# Shaping a nanobody against an NTF2-related export protein

The target was an NTF2-related export protein from the fungal family Mycosphaerellaceae.

Target sequence: MADPAATATPFLERYFTTFDFGSRATLEGFYTSSSRLTFEDTTCTGASEIVPFLFEAPKQLEHKRAKTVVDEIGSGGNLSVLVTGLLEFGKRGTTSKFATSLVLGRKEGGTDGEERWVILSQIISISFDGSEEVDMDD

Starting nanobody: QVQLVETGGGLVQAGGSLRLSCATSGFTFSLRTVGWYRQAPGKERELVASITSRGSTKYADSVKGRFTISRDNAKNTISLEMNSLKPDDTAVYYCNILGGWSIFRDNWGQGTQVTVSS

A model of the two together, with the target as the first chain:
């Protein structure tokens, strides 16, 4: 693969556009029954757990100023992706920093001329100003 | 869509006990870490206890040994057993989801008042 970033960019644009502005039910097509998503201490397995979890995100949440780093992993054509940027929430423009790590793979049974990518593994990390959640010691 | 309803508060004398309950809906309860918070007048809301999806618990130092959090995944409920109550435990108690998207949404219920008289 000569340019992994150019390969991943259209997929990521569709993903975030769907999340931010589209029907989140259609995010199911981005995952498989064995995909994993981890957000802090929550781990979802399969689209059936992942999509309801993504629905918990507010509708007025928007990914902005994303930067993407993409690399190939292994000989199987999977892509390791890191996306970082800002999450903007609400009309007042409250923002947080986000990072999401993804492993993209080709959908099994893809045909000639139709390339389908899926998220095999995803980690989401969000940082805010540090005033909201107090973790407990001990 | 997320709903959290707290019950079980009341007036109790110091040294007494209460059990709080939180009914939840609108999210996949069994996958989430959940907890109890409290807010005394003029103070910020603070986390007092949490319980992970696997049942691991954490407590604030001020309540350790006196409070017990538990969950019932079949009923989607969270409980807080409060023993040896002190006047400093007086607050409105709230349950909520910890982590994830909760930092962007105001899911807070009305809470339940706990008042401990000396």
């Amino acid at each position: 693969m000569a340019d992994p970033a150019a390969t991943a960019t259209p997929f990521l644009e569709r993903y975030f556009t769907t999340f931010d502005f589209g029907s989140r039910a259609t995010l199911e097509g981005f995952y498989t029954s064995s995909s994993r998503l981890t957000f802090e201490d929550t781990t979802c397995t399969g689209a059936s757990e992942i999509v309801p979890f993504l629905f918990e995100a507010p509708k007025q949440l928007e990914h902005k100023r994303a930067k993407t780093v993409v690399d190939e992993i292994g000989s199987g054509g999977n892509l390791s992706v890191l996306v970082t940027g800002l999450l903007e929430f609400g009309k007042r423009g409250t923002t947080s920093k986000f990072a999401t790590s993804l492993v993209l793979g080709r959908k099994e049974g893809g045909t000639d001329g139709e390339e389908r990518w899926v998220i095999l593994s995803q980690i989401i990390s969000i940082s805010f100003d540090g005033s909201e959640e107090v973790d407990m010691d001990d | 869509q997320v709903q959290l309803v707290e019950t079980g508060g009341g007036l109790v004398q110091a040294g007494g006990s209460l059990r709080l309950s939180c009914a939840t809906s609108g999210f996949t309860f069994s996958l989430r870490t959940v907890g109890w918070y409290r807010q005394a007048p003029g103070k910020e809301r603070e986390l007092v206890a949490s319980i992970t999806s696997r049942g691991s618990t954490k407590y604030a130092d001020s309540v350790k040994g006196r409070f017990t959090i538990s969950r019932d995944n079949a009923k989607n409920t969270i409980s807080l057993e409060m023993n040896s109550l002190k006047p400093d435990d007086t607050a409105v108690y709230y349950c909520n989801i910890l982590g994830g998207w909760s930092i962007f949404r105001d899911n807070w219920g009305q809470g339940t008042q706990v008042t401990v008289s000396s």

The target's site combined a hydrophobic patch, including Phe39, Phe53, Pro58, Phe89, Ile126 and Phe128, with the acidic residues Glu40, Asp41, Glu49 and Glu56. The nanobody met it mainly through the CDR1 and CDR3 loops, while its framework reached the target's C-terminal tail.

All structures and outcomes here were predicted by computation, and none was measured in an experiment. Numbering runs sequentially along each chain, without an antibody scheme. Each mutant was built on and compared with the current lead, initially the starting nanobody.

## CDR3 at the hydrophobic patch

The first mutant, W101N, replaced a CDR3 tryptophan that touched target Phe39, Phe53, Leu61 and Ile126, among others, and hydrogen-bonded to the Phe53 backbone. Predicted affinity fell sharply. No reliable binding arrangement emerged, probably because a small, polar asparagine could not cover the surface that the indole ring had buried.

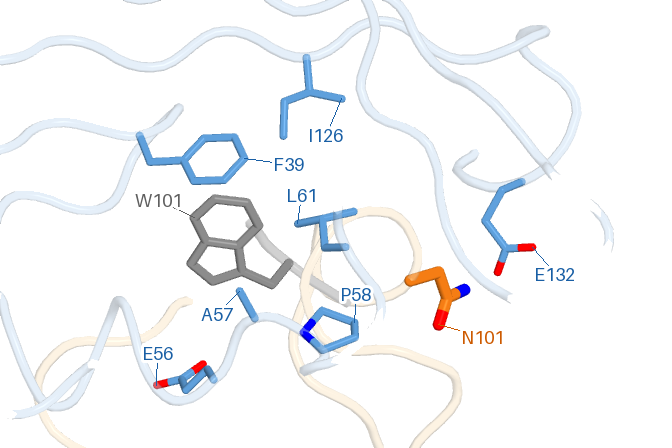
W101N near target Phe39, Leu61 and Ile126, laid onto the earlier pose, with the old side chain gray, the new orange and target residues blue. Only one of the repeated predictions is pictured each time, with dashes for its possible hydrogen bonds; a bond that most other predictions lack is treated as absent in the text.

## CDR1 beside target Glu49

L31E changed a CDR1 leucine that rested against target Glu49, on a helix. The mutant came out far behind in the prediction. It could not be placed with confidence, and repulsion between the glutamates may have compounded the loss of nonpolar packing.

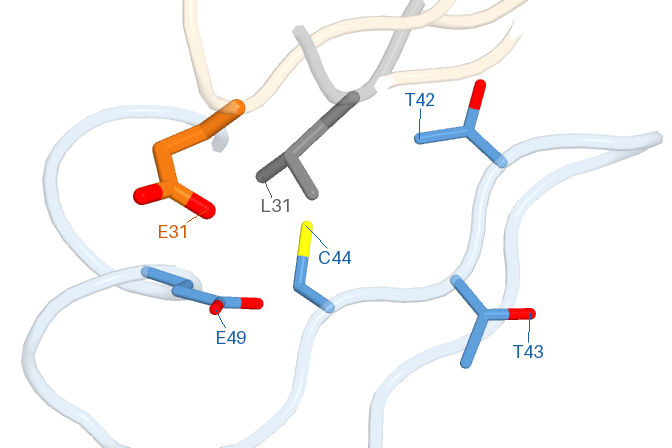
L31E beside target Thr42, Cys44 and Glu49.

One position earlier, S30R replaced a serine with no consistent target contact. Predicted affinity rose, and this mutant became the current lead. Arg30 formed a salt bridge with target Glu49, which apparently outweighed a lost contact between binder Ile103 and target Ile126.

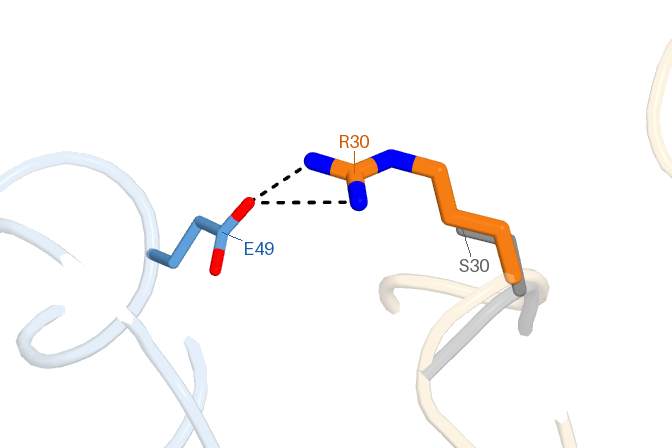
S30R with target Glu49.

## CDR3 across the strands and helix

In CDR3, I103L altered a residue lying against target Phe128. The change was predicted to be tolerated, without clear gain, and was not kept. Leucine touched the same ring, as might be expected of an equally hydrophobic isomer.

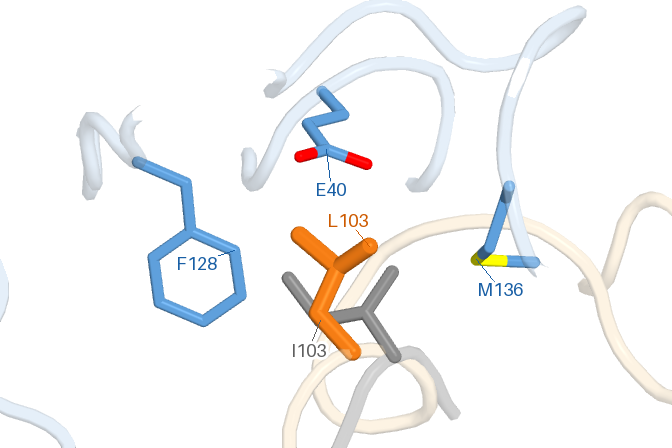
I103L near target Glu40, Phe128 and Met136.

G100P and R105Q came together. Binder Gly100 had made a backbone hydrogen bond to target Glu40, while Arg105 had lain against target Glu56 and Pro58 and bonded to the Glu56 backbone. The pair underperformed in silico. In a shifted pose, Pro100 touched target Phe39, Glu40 and Phe53, and Gln105 only grazed Glu56. Losing both hydrogen bonds plausibly hurt, although neither change could be blamed alone.

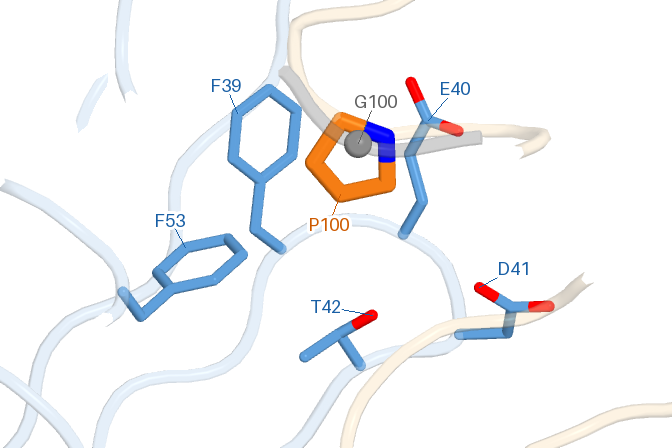
G100P among target Phe39, Glu40 and Phe53.

W101N then recurred with Arg30 present, again removing the tryptophan from the hydrophobic patch. The predicted effect was strongly negative. Once more there was no trustworthy pose, suggesting that an added salt bridge could not substitute for this anchor.

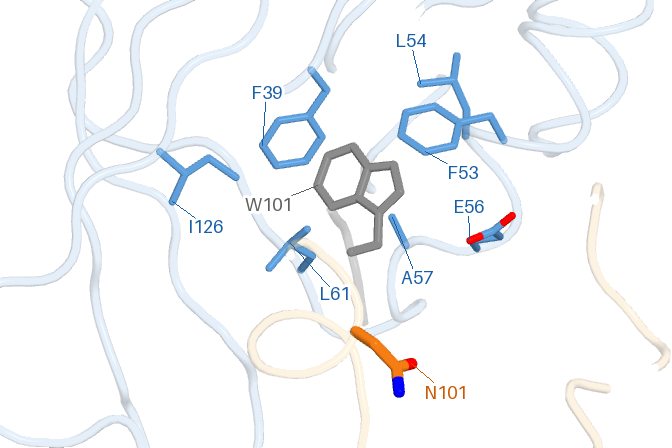
W101N laid onto the earlier pose, near target Phe39, Phe53 and Ile126.

## Around target Asp41 and Phe128

T33Y exchanged a CDR1 threonine that hydrogen-bonded to target Asp41. Predicted affinity fell. Tyrosine leaned on the aspartate without bonding to it, probably because the ring held its hydroxyl too far out.

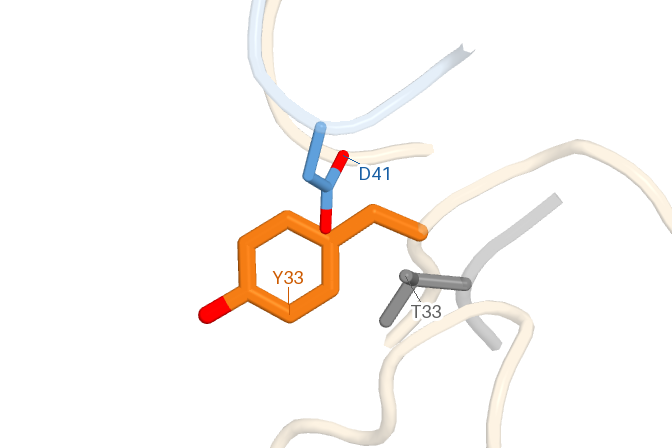
T33Y with target Asp41.

The next mutant combined I103A and F104M in CDR3. Both old residues had touched target Phe128, and Phe104 also reached Pro58, Leu61, Phe89 and Ile126. The pair came out ahead in the prediction and was carried forward. Ala103 had no steady partner, while Met104 settled against target Pro58, Leu87, Phe89 and Ile126. A flexible methionine or a less crowded loop may have improved the fit, but the two contributions were not separated.

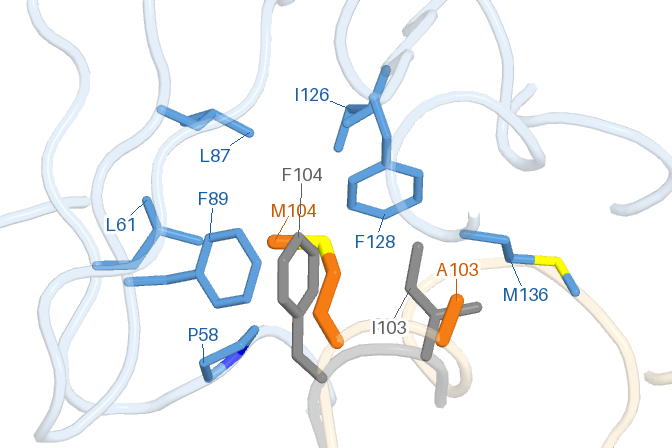
I103A and F104M near target Pro58, Leu87, Phe89, Ile126 and Phe128.

T33S trimmed a methyl group from the threonine bonded to target Asp41. Predicted affinity stayed about level, and the current lead retained threonine. Serine preserved the hydrogen bond, implying that a hydroxyl close to the backbone mattered more than the methyl.

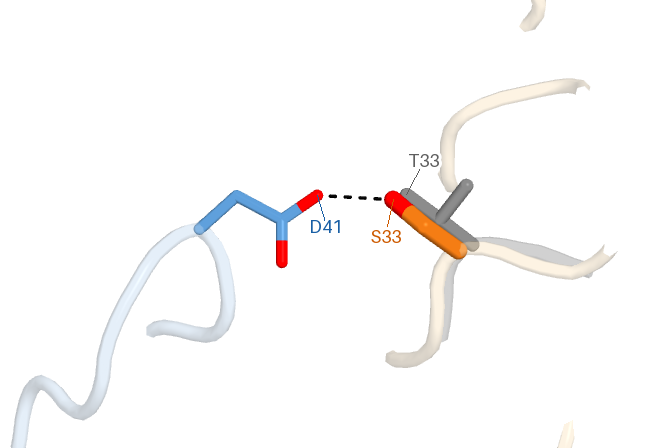
T33S with target Asp41.

## Nonpolar side chains of both loops

L31P replaced the CDR1 leucine resting on target Glu49. The change was predicted to be severely damaging. Proline touched target Cys44 instead, and CDR3 lost contacts with target Ile124 and Pro58. Proline likely lacked leucine's reach and may also have strained the loop.

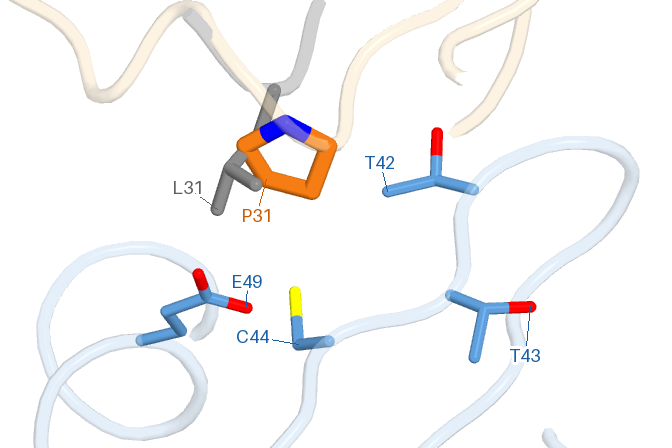
L31P beside target Thr42, Cys44 and Glu49.

M104Y put an aromatic ring where methionine had met target Pro58, Leu87, Phe89 and Ile126. It underperformed the current lead in silico. Tyrosine traded Leu87 for Phe128, and binder Trp101 traded target Ile124 for Leu61. The rigid ring perhaps fitted less comfortably, though these swaps did not clearly explain the decline.

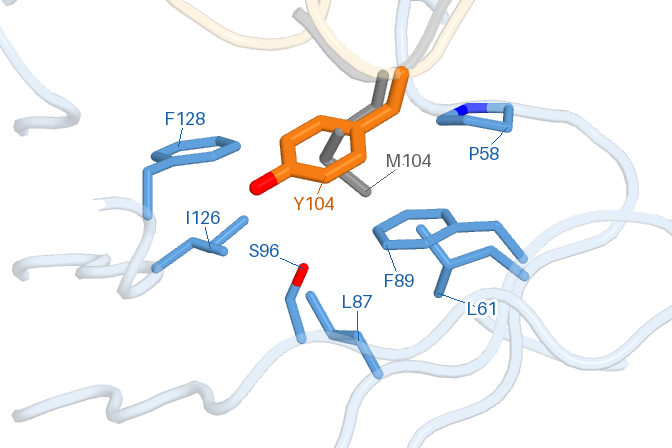
M104Y among target Pro58, Leu87, Phe89 and Phe128.

W101L substituted leucine for the tryptophan, then touching target Phe19, Phe39, Phe53, Glu56, Ala57 and Ile124. Predicted affinity fell steeply. Leucine gained target Leu54 but lost Phe19, Ile124 and the bond to the Phe53 backbone, while binder Arg105 approached the like-charged target Arg24. Hydrophobicity alone seemed insufficient without the broad indole.

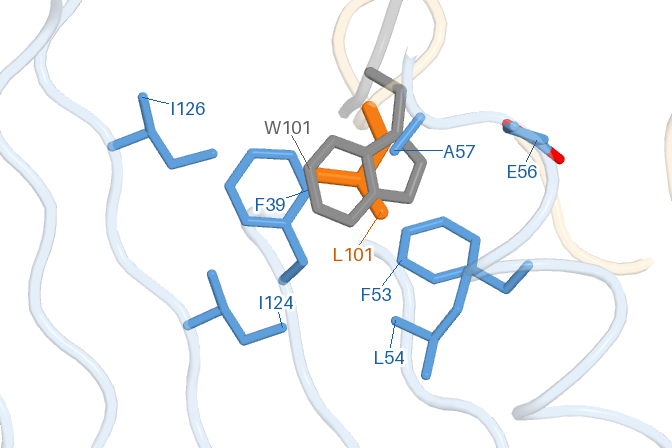
W101L among target Phe39, Phe53, Leu54 and Ile124.

## Both loops at the acidic residues

R32P removed a CDR1 arginine that hydrogen-bonded to target Thr42, lay against Phe53 and formed a salt bridge with Glu56. The predicted effect was large and negative. Proline found no lasting contact, the pose moved, and binder Phe27, Arg30 and Leu31 lost their partners, although Phe29 gained some. The arginine had probably positioned the whole loop.

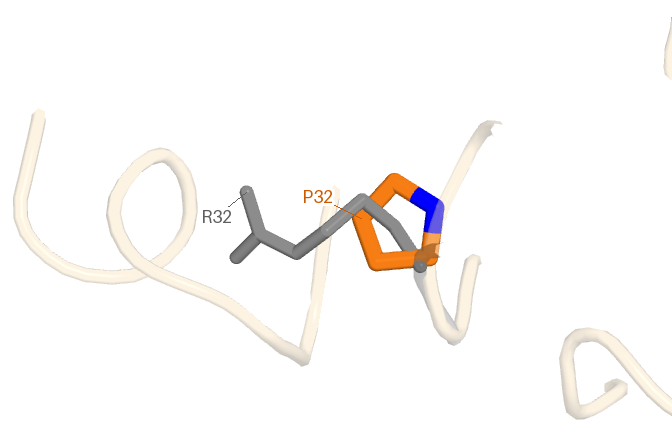
R32P, with the old binder laid onto the new pose.

L31K and G100P together altered the leucine against target Glu49 and the glycine bonded to target Glu40. This mutant finished far behind in the prediction, with no dependable placement. Lysine's opposite charge might have seemed suited to Glu49, but lost leucine packing, a constrained CDR3 backbone or both could have overridden that attraction.

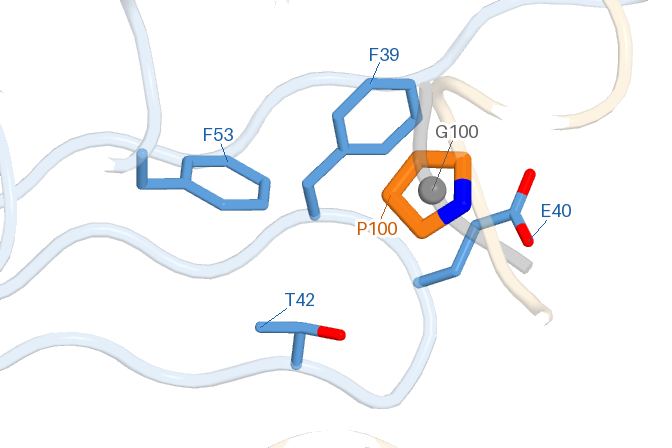
G100P near target Phe39, Glu40, Thr42 and Phe53.

T33S and W101R changed the partner of target Asp41 and the tryptophan in the hydrophobic patch. The combination was predicted to be highly damaging, and no convincing complex emerged. Because T33S alone had been tolerated, the likely cause was arginine's charge amid nonpolar side chains.

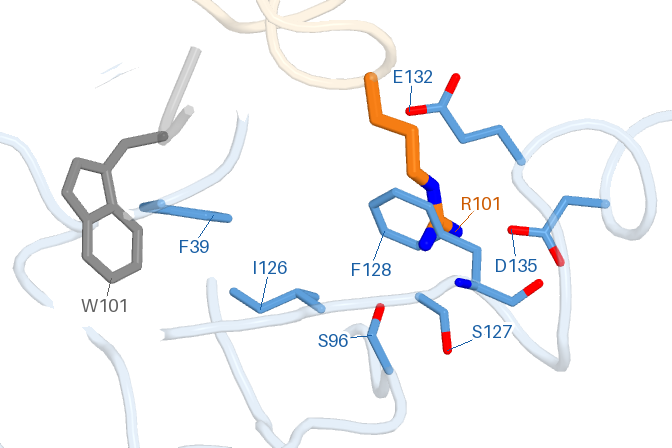
W101R laid onto the earlier pose, near target Phe39, Ile126 and Phe128.

## CDR3 beside target Glu40 and Glu56

G100V added a side chain to the glycine whose backbone bonded to target Glu40. The mutant outperformed the current lead in silico and replaced it. Valine kept that bond and packed against target Phe39, Glu40, Ile126 and Phe128. Binder Leu47 and Lys58 also reached target Met136, although Trp101 lost its contact with target Phe19 and its hydrogen bond. Valine probably filled spare hydrophobic space while retaining the backbone NH that proline lacks.

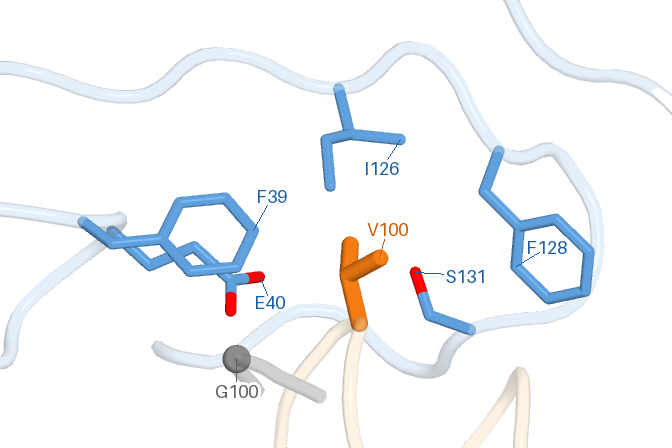
G100V among target Phe39, Glu40, Ile126 and Phe128.

R105T shortened the arginine that lay along target Glu56 and Pro58 and bonded to the Glu56 backbone. Predicted affinity fell. Threonine kept only Pro58, presumably being too short to reach Glu56, and hydrogen bonds from CDR1 also rearranged.

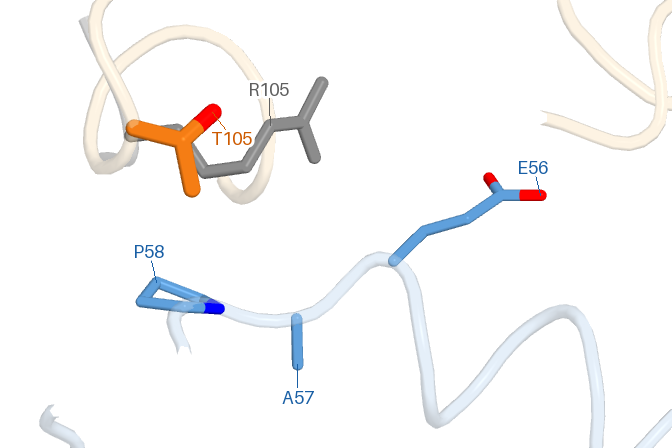
R105T beside target Glu56, Ala57 and Pro58.

## The whole interface

The best design carried S30R, G100V, I103A and F104M. It came out far ahead of the starting nanobody in the prediction, with a confidently modelled interface.

Final sequence: QVQLVETGGGLVQAGGSLRLSCATSGFTFRLRTVGWYRQAPGKERELVASITSRGSTKYADSVKGRFTISRDNAKNTISLEMNSLKPDDTAVYYCNILGVWSAMRDNWGQGTQVTVSS

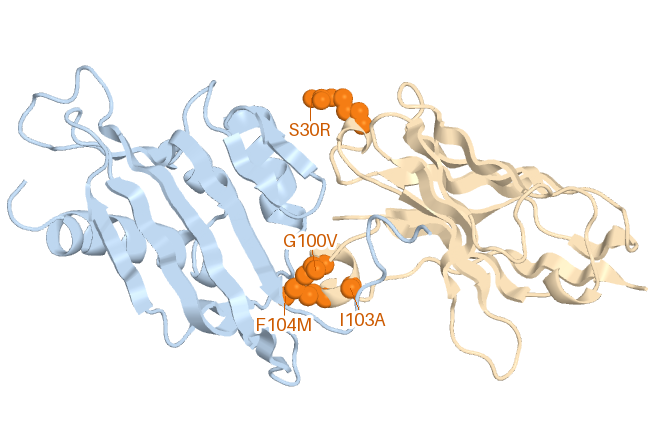
The final complex, with the target pale blue, the binder pale orange and side chains that differ from the start as orange spheres.

In CDR3, the predictions favored Trp101 as a large aromatic anchor on the hydrophobic patch, with Val100 adding packing while preserving the backbone bond to target Glu40. They preferred small Ala103 and flexible Met104 as a pair, and a long Arg105 reaching target Glu56.

In CDR1, they favored Arg30 and Arg32 opposite target Glu49 and Glu56, nonpolar Leu31 between them, and a short hydroxyl side chain at position 33 for target Asp41. They disfavored smaller or charged replacements for Trp101, glutamate at 31, tyrosine at 33 or 104, and every mutant that put proline into either loop.